A tyrosine on a helix crowded with acidic residues is the landmark of this site on a VapC family toxin, part of a type II toxin-antitoxin system from Methanobrevibacter sp. The binder was a nanobody, numbered here sequentially along its chain, as is the target. All structures and binding outcomes were predictions, with no affinity measurement behind them.

Target sequence: MIFIDSSYYIARLIEDDKFHKRAIELEPQLNEKRYINSTVLNETLNAFGSNGGEEINDLFIYLNEMNEIVYLKEKDYAESVKLSGYYNSSINFSDCTILESMQKLGINKIVSFDSDFSKIKGLSVIK

Starting nanobody: QVQLVESGGGLVQPGRSLRLSCAASGYTLRHAEVAWYRQAPGKQRELVASIIGSVSIAYADSVKGRFTISRDNGKNTVYLQMNSLKPEDTAVYYCNVPARDYWGQGTQVTVSS

The predicted pose of the binder on its target:
Amino acid sequence: MIFIDSSYYIARLIEDDKFHKRAIELEPQLNEKRYINSTVLNETLNAFGSNGGEEINDLFIYLNEMNEIVYLKEKDYAESVKLSGYYNSSINFSDCTILESMQKLGINKIVSFDSDFSKIKGLSVIK
Amino acid sequence: QVQLVESGGGLVQPGRSLRLSCAASGYTLRHAEVAWYRQAPGKQRELVASIIGSVSIAYADSVKGRFTISRDNGKNTVYLQMNSLKPEDTAVYYCNVPARDYWGQGTQVTVSS
Repeated sequence: MIFIDSSYYIARLIEDDKFHKRAIELEPQLNEKRYINSTVLNETLNAFGSNGGEEINDLFIYLNEMNEIVYLKEKDYAESVKLSGYYNSSINFSDCTILESMQKLGINKIVSFDSDFSKIKGLSVIK
Repeated sequence: QVQLVESGGGLVQPGRSLRLSCAASGYTLRHAEVAWYRQAPGKQRELVASIIGSVSIAYADSVKGRFTISRDNGKNTVYLQMNSLKPEDTAVYYCNVPARDYWGQGTQVTVSS
């Protein structure tokens, strides 16, 4: 099981992204079941919101087909707030929701180009 | 029952062009990711190009500017136009739907003098 950060999908789908080439190289290696949460879903959809309803609809279908999506509930936000306090706000709240989803699922591998995940003990970062 | 059928491969001289087709039955390609992969003897399968609905087109760096992926929704078919072919493009080319792990049988492309 692997968790996917929005930085991977943004890089994979946007040709001009700094990490586009790396995302293309990585994709054949991502053979495990993929998970994202509502935070990753929202961030990825926001990157593509410019071309009317069809592009967003196709992206949502793609993300649902490629991933299991964890839709965050009130309890997840409460746990993410506690996690933010544990890290003394050194990890932004969006990343805290990702870490909380990973902990709840028992996932310790994340695909991300965000350097902040490399600083977290017990987390294996695929970049 | 889903079937992906590649066609258009062959033997060509360097600098020439080929157009590969991937026709699907039992699955609608319009909104899906469809990818072309290739595998040369003794090498791992590598991504060549992909098209994701109306969202995105991506290419491997080695084919960028020479290859073009396109889709004809009326024929439920995805194409790979391969221009300026080089000997290093020699491989079996596979059509793939990554979300469902559907694969075609492959079509051989050989670029040789």

In the starting model, that tyrosine, target Y62, lay against binder E33 in CDR1 and I52 in CDR2. Binder H31 and S54 hydrogen-bonded to target D58, while framework residues D61 and K64 formed salt bridges with target K21 and E15, respectively. Each design added swaps to the template, the best sequence so far, which at first was the starting nanobody.

V55L+P98N was predicted to be deleterious. Binder V55 in CDR2 had nestled among target F48, E55, D58 and L59, and P98 in CDR3 had only grazed target M66. The variant could not be placed reliably on the target, so there were no new contacts to show which swap was responsible.

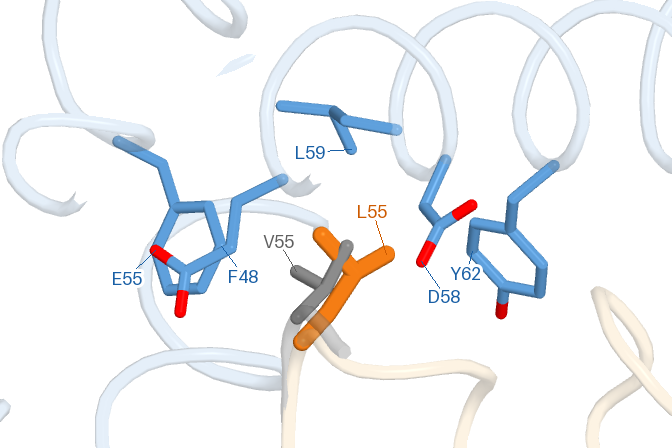
The V55L swap beside target F48, E55, D58, L59 and Y62, with the old side chain gray, the new one orange and target residues blue. Here and below, any dashes link polar atoms that lie close in one sampled model; the text goes by what most predictions agree on, which may be fewer bonds.

For E33G+V55S+Y59F, the prediction was also deleterious. Glycine at binder position 33 gave up a salt bridge to target R12 and most of the contact with Y62. Binder S55 traded hydrophobic packing for a hydrogen bond to target E55, F59 in CDR2 merely brushed target I24, and the unchanged S54 lost its bonds to target D58. The new polar contact probably could not repay these losses.

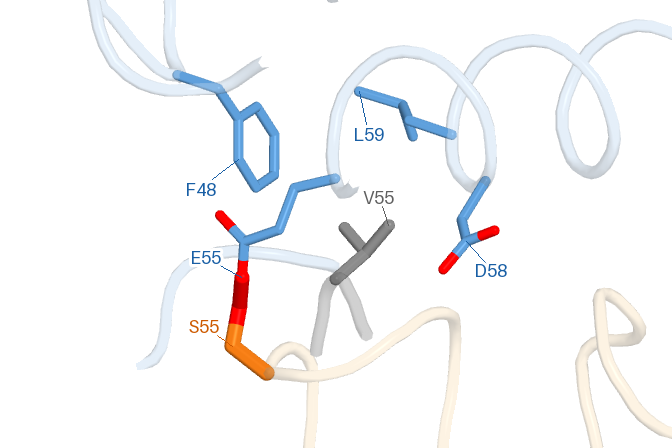
Binder V55S with target F48, E55, D58 and L59.

H31R+A32S, both in CDR1, was predicted to be neutral. Binder H31 had bonded to target D58 and leaned on I61; arginine made a salt bridge to D58 but let go of I61. Binder S32 just reached target E65. Charge pairing may have roughly offset the lost packing, and the template stayed as it was.

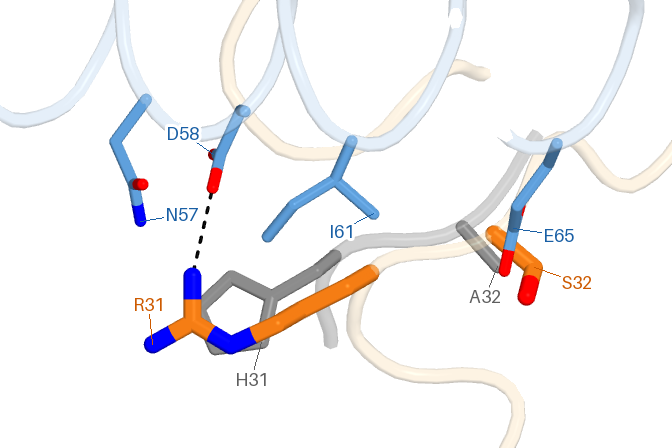
Binder H31R+A32S near target N57, D58, I61 and E65.

The design carrying Y27P+I52T was predicted to be strongly deleterious, and it yielded no trustworthy binding pose. Binder I52 had rested on target Y62, while Y27 in CDR1 had skimmed target E65. Threonine offers an aromatic ring less hydrophobic surface, and proline can reshape a loop, so either swap could have done the damage.

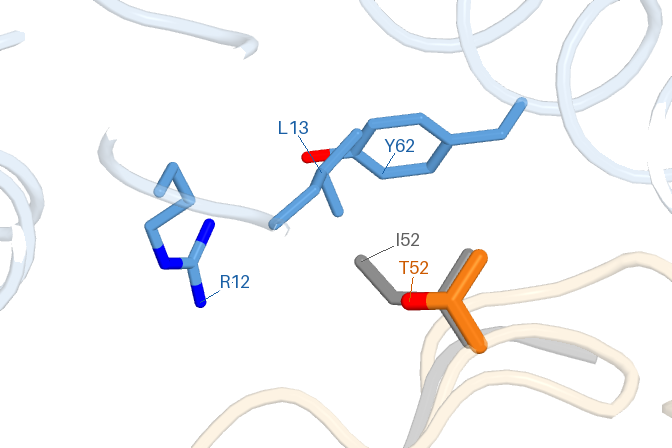
Binder I52T alongside target R12, L13 and Y62.

Made alone, P98N was predicted to be deleterious. In place of proline's faint contact with target M66, the asparagine lay against target E65 and hydrogen-bonded to it. Binder A99 lost its own contact with E65, while framework L47 gained one with target E27. These contacts did not explain the decline, though losing proline's rigidity may have carried a cost in this template.

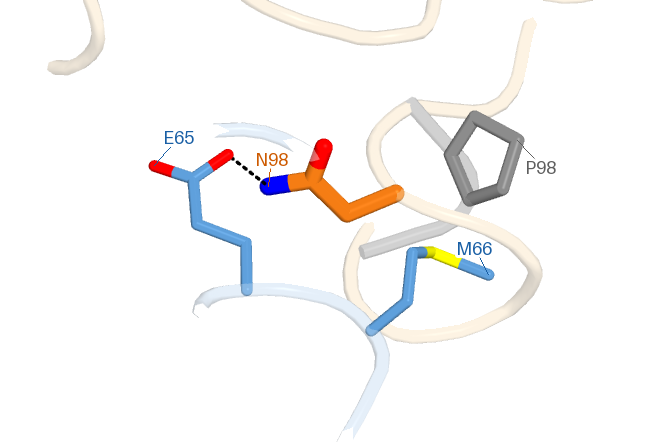
Binder P98N next to target E65 and M66.

H31R+P98N likewise drew a deleterious prediction. Binder R31 now formed salt bridges with target E54 and D58, and N98 again bonded to target E65. The interface looked richer in polar contacts, yet arginine did not rescue P98N. Salt bridges at a protein surface often yield little, because both partners must give up favorable interactions with water.

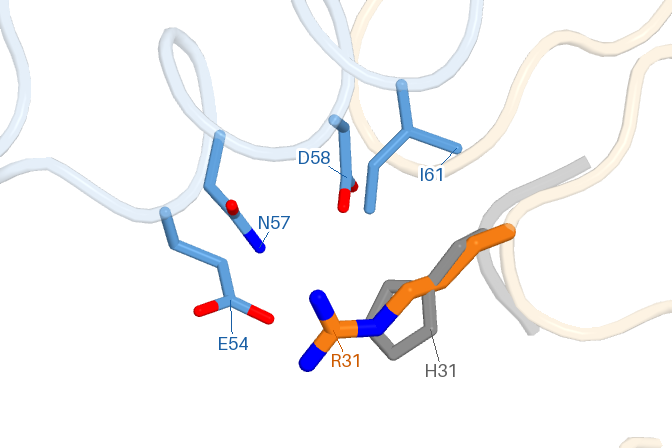
Binder H31R with target E54, N57, D58 and I61.

Together, A32S+E33Y+V55L were predicted to be neutral. Binder E33 had paired with target R12 but sat near the like charge of target E27. Tyrosine hydrogen-bonded to both and spread its ring over target E27, Y62 and M66. Binder L55 reached target L13, and S32 found no stable partner. Meanwhile, binder S56 lost its hold on target L13 and H31 slipped off target I61, which may have cancelled the gains. The template was unchanged.

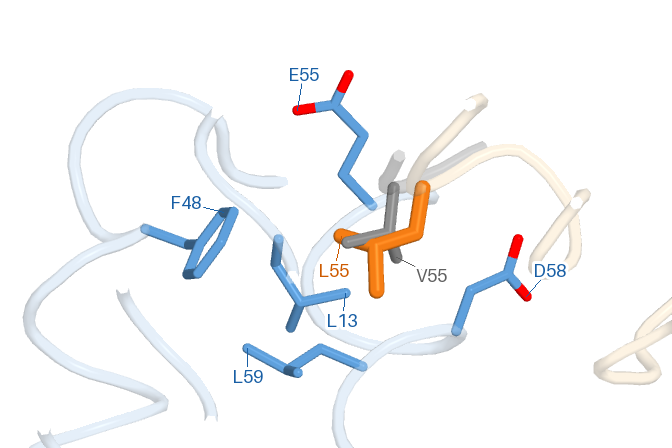
Binder V55L among target L13, F48, E55, D58 and L59.

The single CDR2 swap S56D was predicted to be strongly deleterious. Serine had sat against target L13 and hydrogen-bonded to its backbone, whereas the aspartate variant had no dependable pose. A plausible reading is that a carboxylate, costly to bury and unable to donate a hydrogen bond, suited this spot poorly.

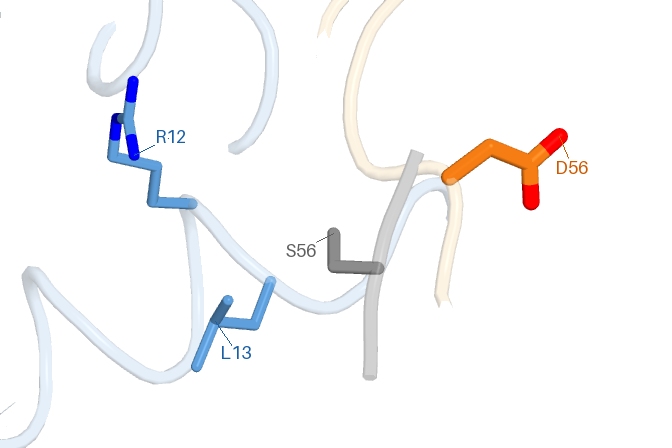
Binder S56D beside target R12 and L13.

A strongly deleterious prediction followed for S50Q+S54H+S56Y. These CDR2 serines had hydrogen-bonded to target R12, D58 and the L13 backbone, respectively. With all of them enlarged, no convincing complex emerged. Crowding was a likely cause, although it could not be traced to any one position.

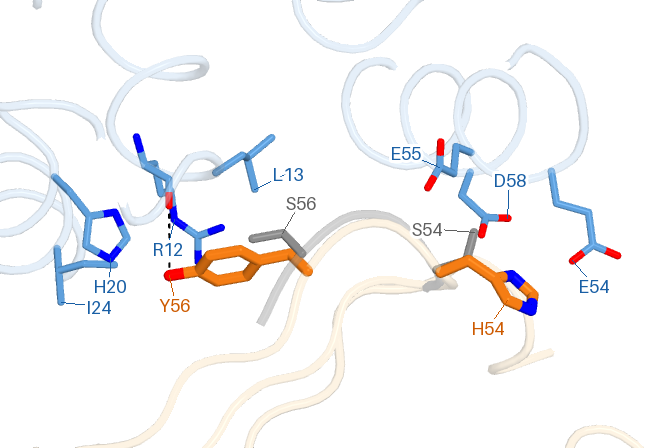
Binder S54H+S56Y with target R12, L13, H20, I24, E54, E55 and D58.

A32S+P98N was predicted to be deleterious. Binder S32 gained a hydrogen bond to target E65, which alanine could not offer, and N98 this time bonded to target E27 and rested on M66. The contacts gave no clear reason for the result, a reminder that added hydrogen bonds need not improve a design.

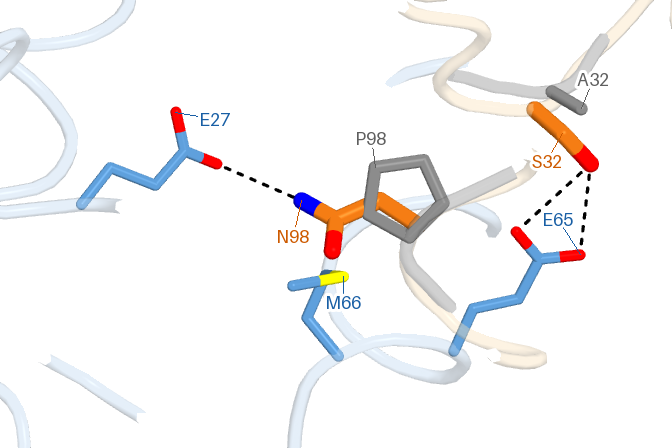
Binder A32S+P98N near target E27, E65 and M66.

E33Y+V55L+P98N was predicted to be beneficial and became the template. Binder Y33 replaced the like-charge encounter at target E27 with a hydrogen bond and covered target Y62 and M66. Binder L55 settled against target L13, F48 and L59, as S56 lost its bond and packing at L13. In CDR3, N98 lay against target E65 and A99 shifted to M66.

Since V55L+P98N had been deleterious, E33Y made the difference in this background. Tyrosine had also appeared in a neutral design, however, so the swaps seemed to depend on one another.

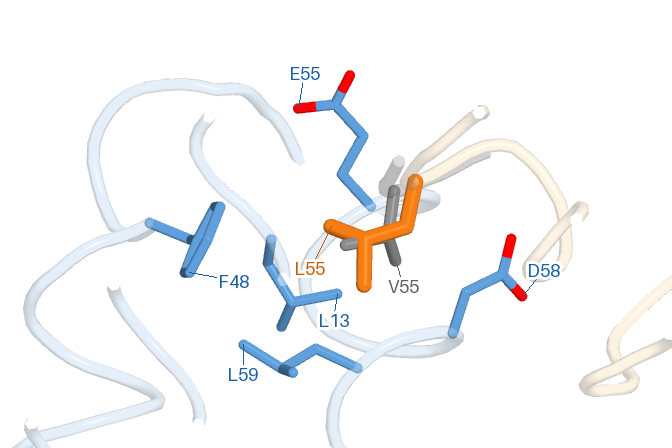
Binder V55L surrounded by target L13, F48, E55, D58 and L59.

On the new template, A32S+S54N earned a beneficial prediction, and both swaps were carried forward. Binder S32 added a hydrogen bond to target E65. Binder N54 kept the backbone bond to target D58 and the packing on E54, but its side chain bonded to E54 where serine's had bonded to D58. Neutral hydrogen-bond donors plausibly suited these carboxylates, though neither swap was tested alone.

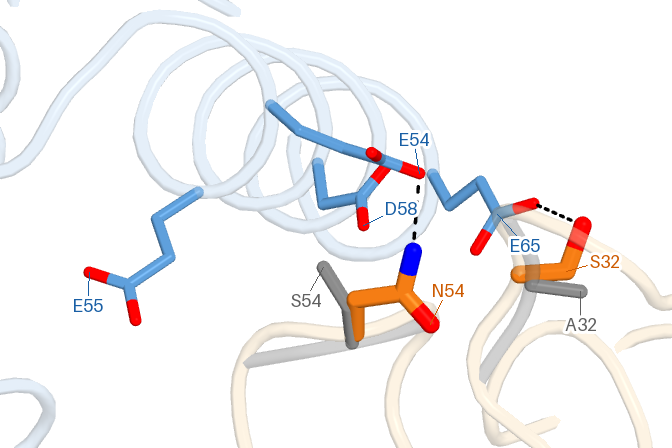
Binder A32S+S54N with target E54, E55, D58 and E65.

I52Y was predicted to be strongly deleterious. Binder I52 had pressed against target Y62, and with tyrosine in its place the nanobody could not be positioned with confidence. The larger ring probably did not fit. Together with the earlier design containing threonine, this suggested a need for a medium-sized hydrophobic side chain.

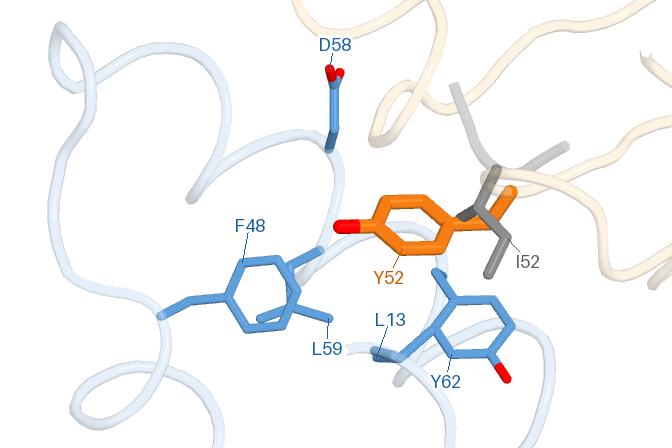
Binder I52Y amid target L13, F48, D58, L59 and Y62.

With H31L+S56A, the predicted effect was strongly deleterious. Leucine could not reproduce binder H31's hydrogen bond to target D58 and scarcely reached I61. Binder N54 also lost its bond to target E54, although L55 gained contact with target E55. Binder position 56 only grazed target L13 before and after, making H31L the likelier, but unproven, cause.

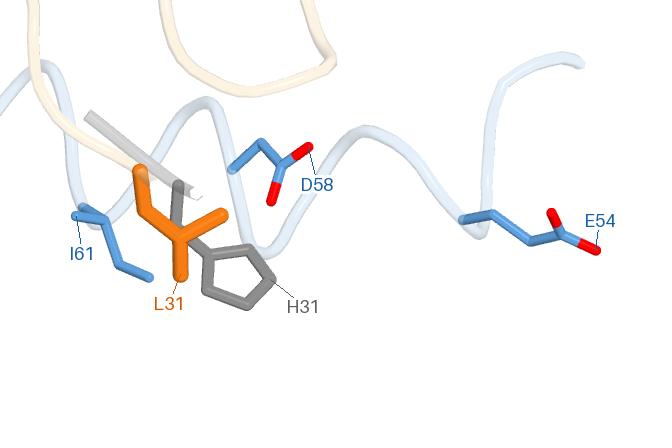
Binder H31L near target E54, D58 and I61.

R100P, in CDR3, was predicted to be deleterious. The arginine had lain along target N31 and E32 and hydrogen-bonded to their backbone, while proline made no lasting contact. A long side chain with hydrogen-bond donors was apparently useful here, even outside the main helical patch.

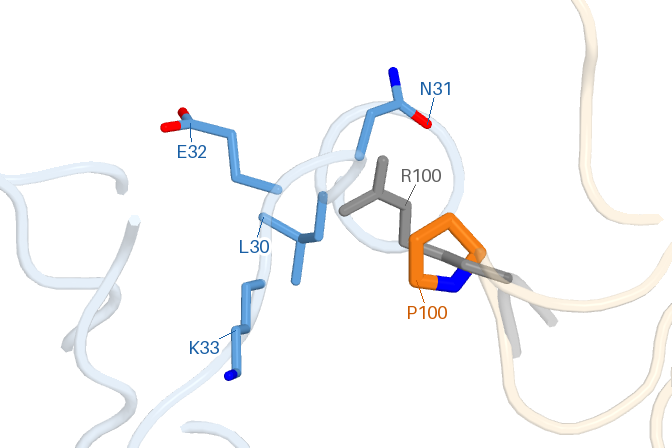
Binder R100P beside target L30, N31, E32 and K33.

The pair Y27D+S50Y was predicted to be strongly deleterious. In this template binder Y27 hydrogen-bonded to target E65, a contact that aspartate lost. Binder Y50 leaned on target R12 and bonded to its backbone, replacing serine's bond to that residue. Elsewhere, binder Y33 turned from target E27 to R12 and S32 released target E65. New packing by binder Y37 and L55 evidently did not offset the disturbed network.

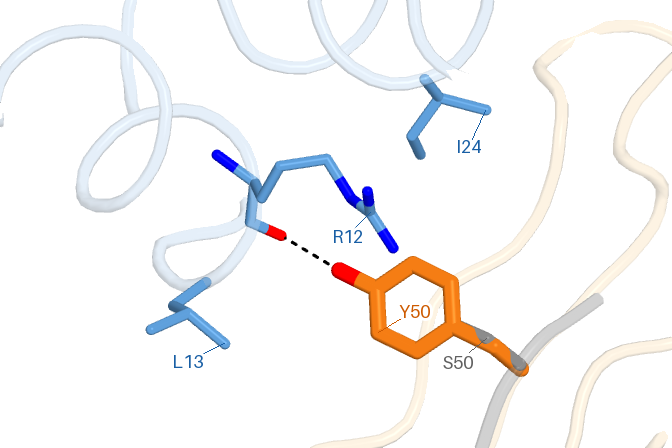
Binder S50Y with target R12, L13 and I24.

For Y33N alone, the prediction was deleterious. Asparagine preserved the hydrogen bond to target E27 but lost the ring's packing against target E27, Y62 and M66, along with a backbone hydrogen bond to E65. This comparison suggested that tyrosine's value lay in its broad surface as well as its hydroxyl.

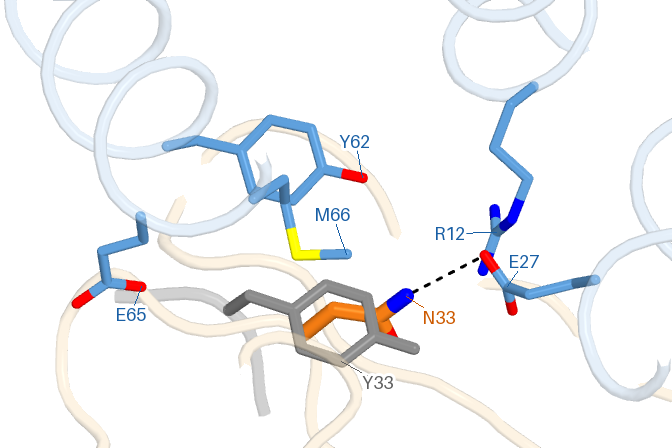
Binder Y33N among target R12, E27, Y62, E65 and M66.

G53E+N98L was predicted to be strongly deleterious, leaving no reliable pose to inspect. Binder G53 in CDR2 had sat just within reach of target D58, so glutamate may have brought both bulk and repulsion. Leucine at binder position 98 would have put a nonpolar group where asparagine met target E65. The effects could not be separated.

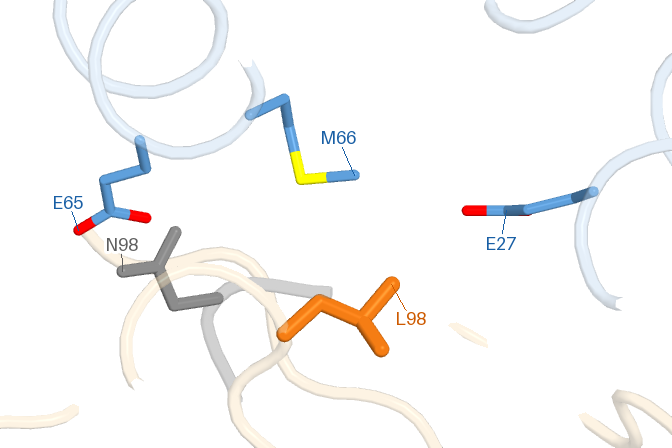
Binder N98L next to target E27, E65 and M66.

A99G, in CDR3, was predicted to be beneficial and entered the template. Alanine had rested against target M66, which glycine hardly reached, so the contacts did not account for the gain. Glycine's greater backbone freedom may have let the loop relax.

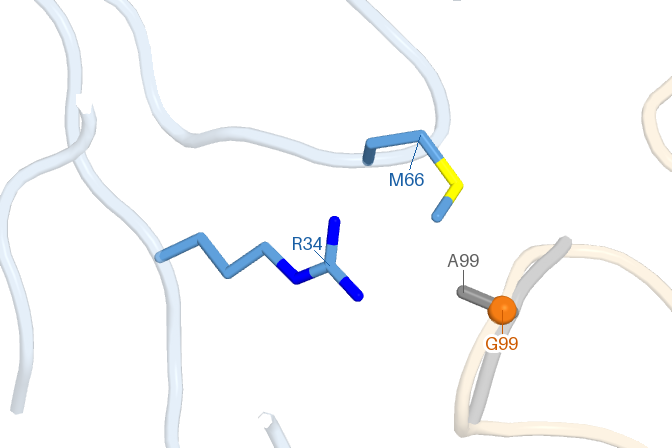
Binder A99G with target R34 and M66.

The best design overall thus carried A32S+E33Y+S54N+V55L+P98N+A99G. Relative to the starting nanobody, this set was predicted to be strongly beneficial, and its interface was modelled with confidence.

Final nanobody: QVQLVESGGGLVQPGRSLRLSCAASGYTLRHSYVAWYRQAPGKQRELVASIIGNLSIAYADSVKGRFTISRDNGKNTVYLQMNSLKPEDTAVYYCNVNGRDYWGQGTQVTVSS

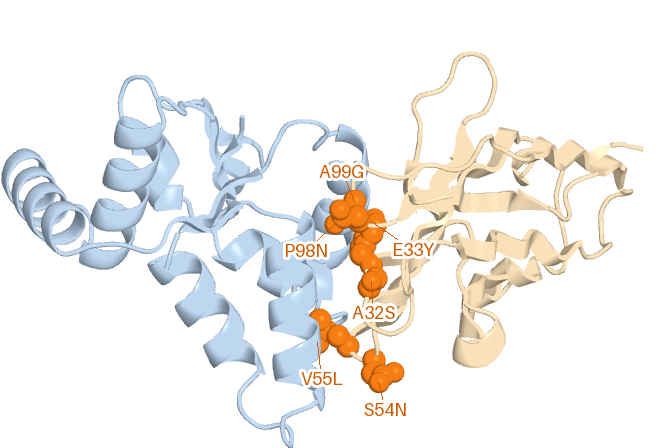
The whole final complex, with the target pale blue, the binder pale orange and side chains that differ from the start as orange spheres.

Taken together, the predictions favored a hydrophobic center edged with hydrogen-bond donors. At the center, they favored tyrosine at binder position 33 to span target E27, Y62 and M66, isoleucine at 52 against target Y62, and, in the company of Y33, leucine at 55 against target L13 and L59. Along the acidic helix, the preferred partners were polar: binder H31 and N54 for target D58 and E54, and binder Y27, S32 and N98 for target E65. N98 belonged to an improvement only alongside Y33 and L55.

The predictions also favored a small serine at binder position 50 facing target R12, glycine at 99, and arginine over proline at 100. In the framework, Y37 and L47 covered target P28 and I24, and D61 and K64 kept their salt bridges, although no swap tested these positions. The changes to avoid, some seen only in combination, were added bulk at binder positions 50 and 52, acidic side chains at 27, 53 and 56, leucine in place of the polar residues at 31 and 98, and a small side chain at 33.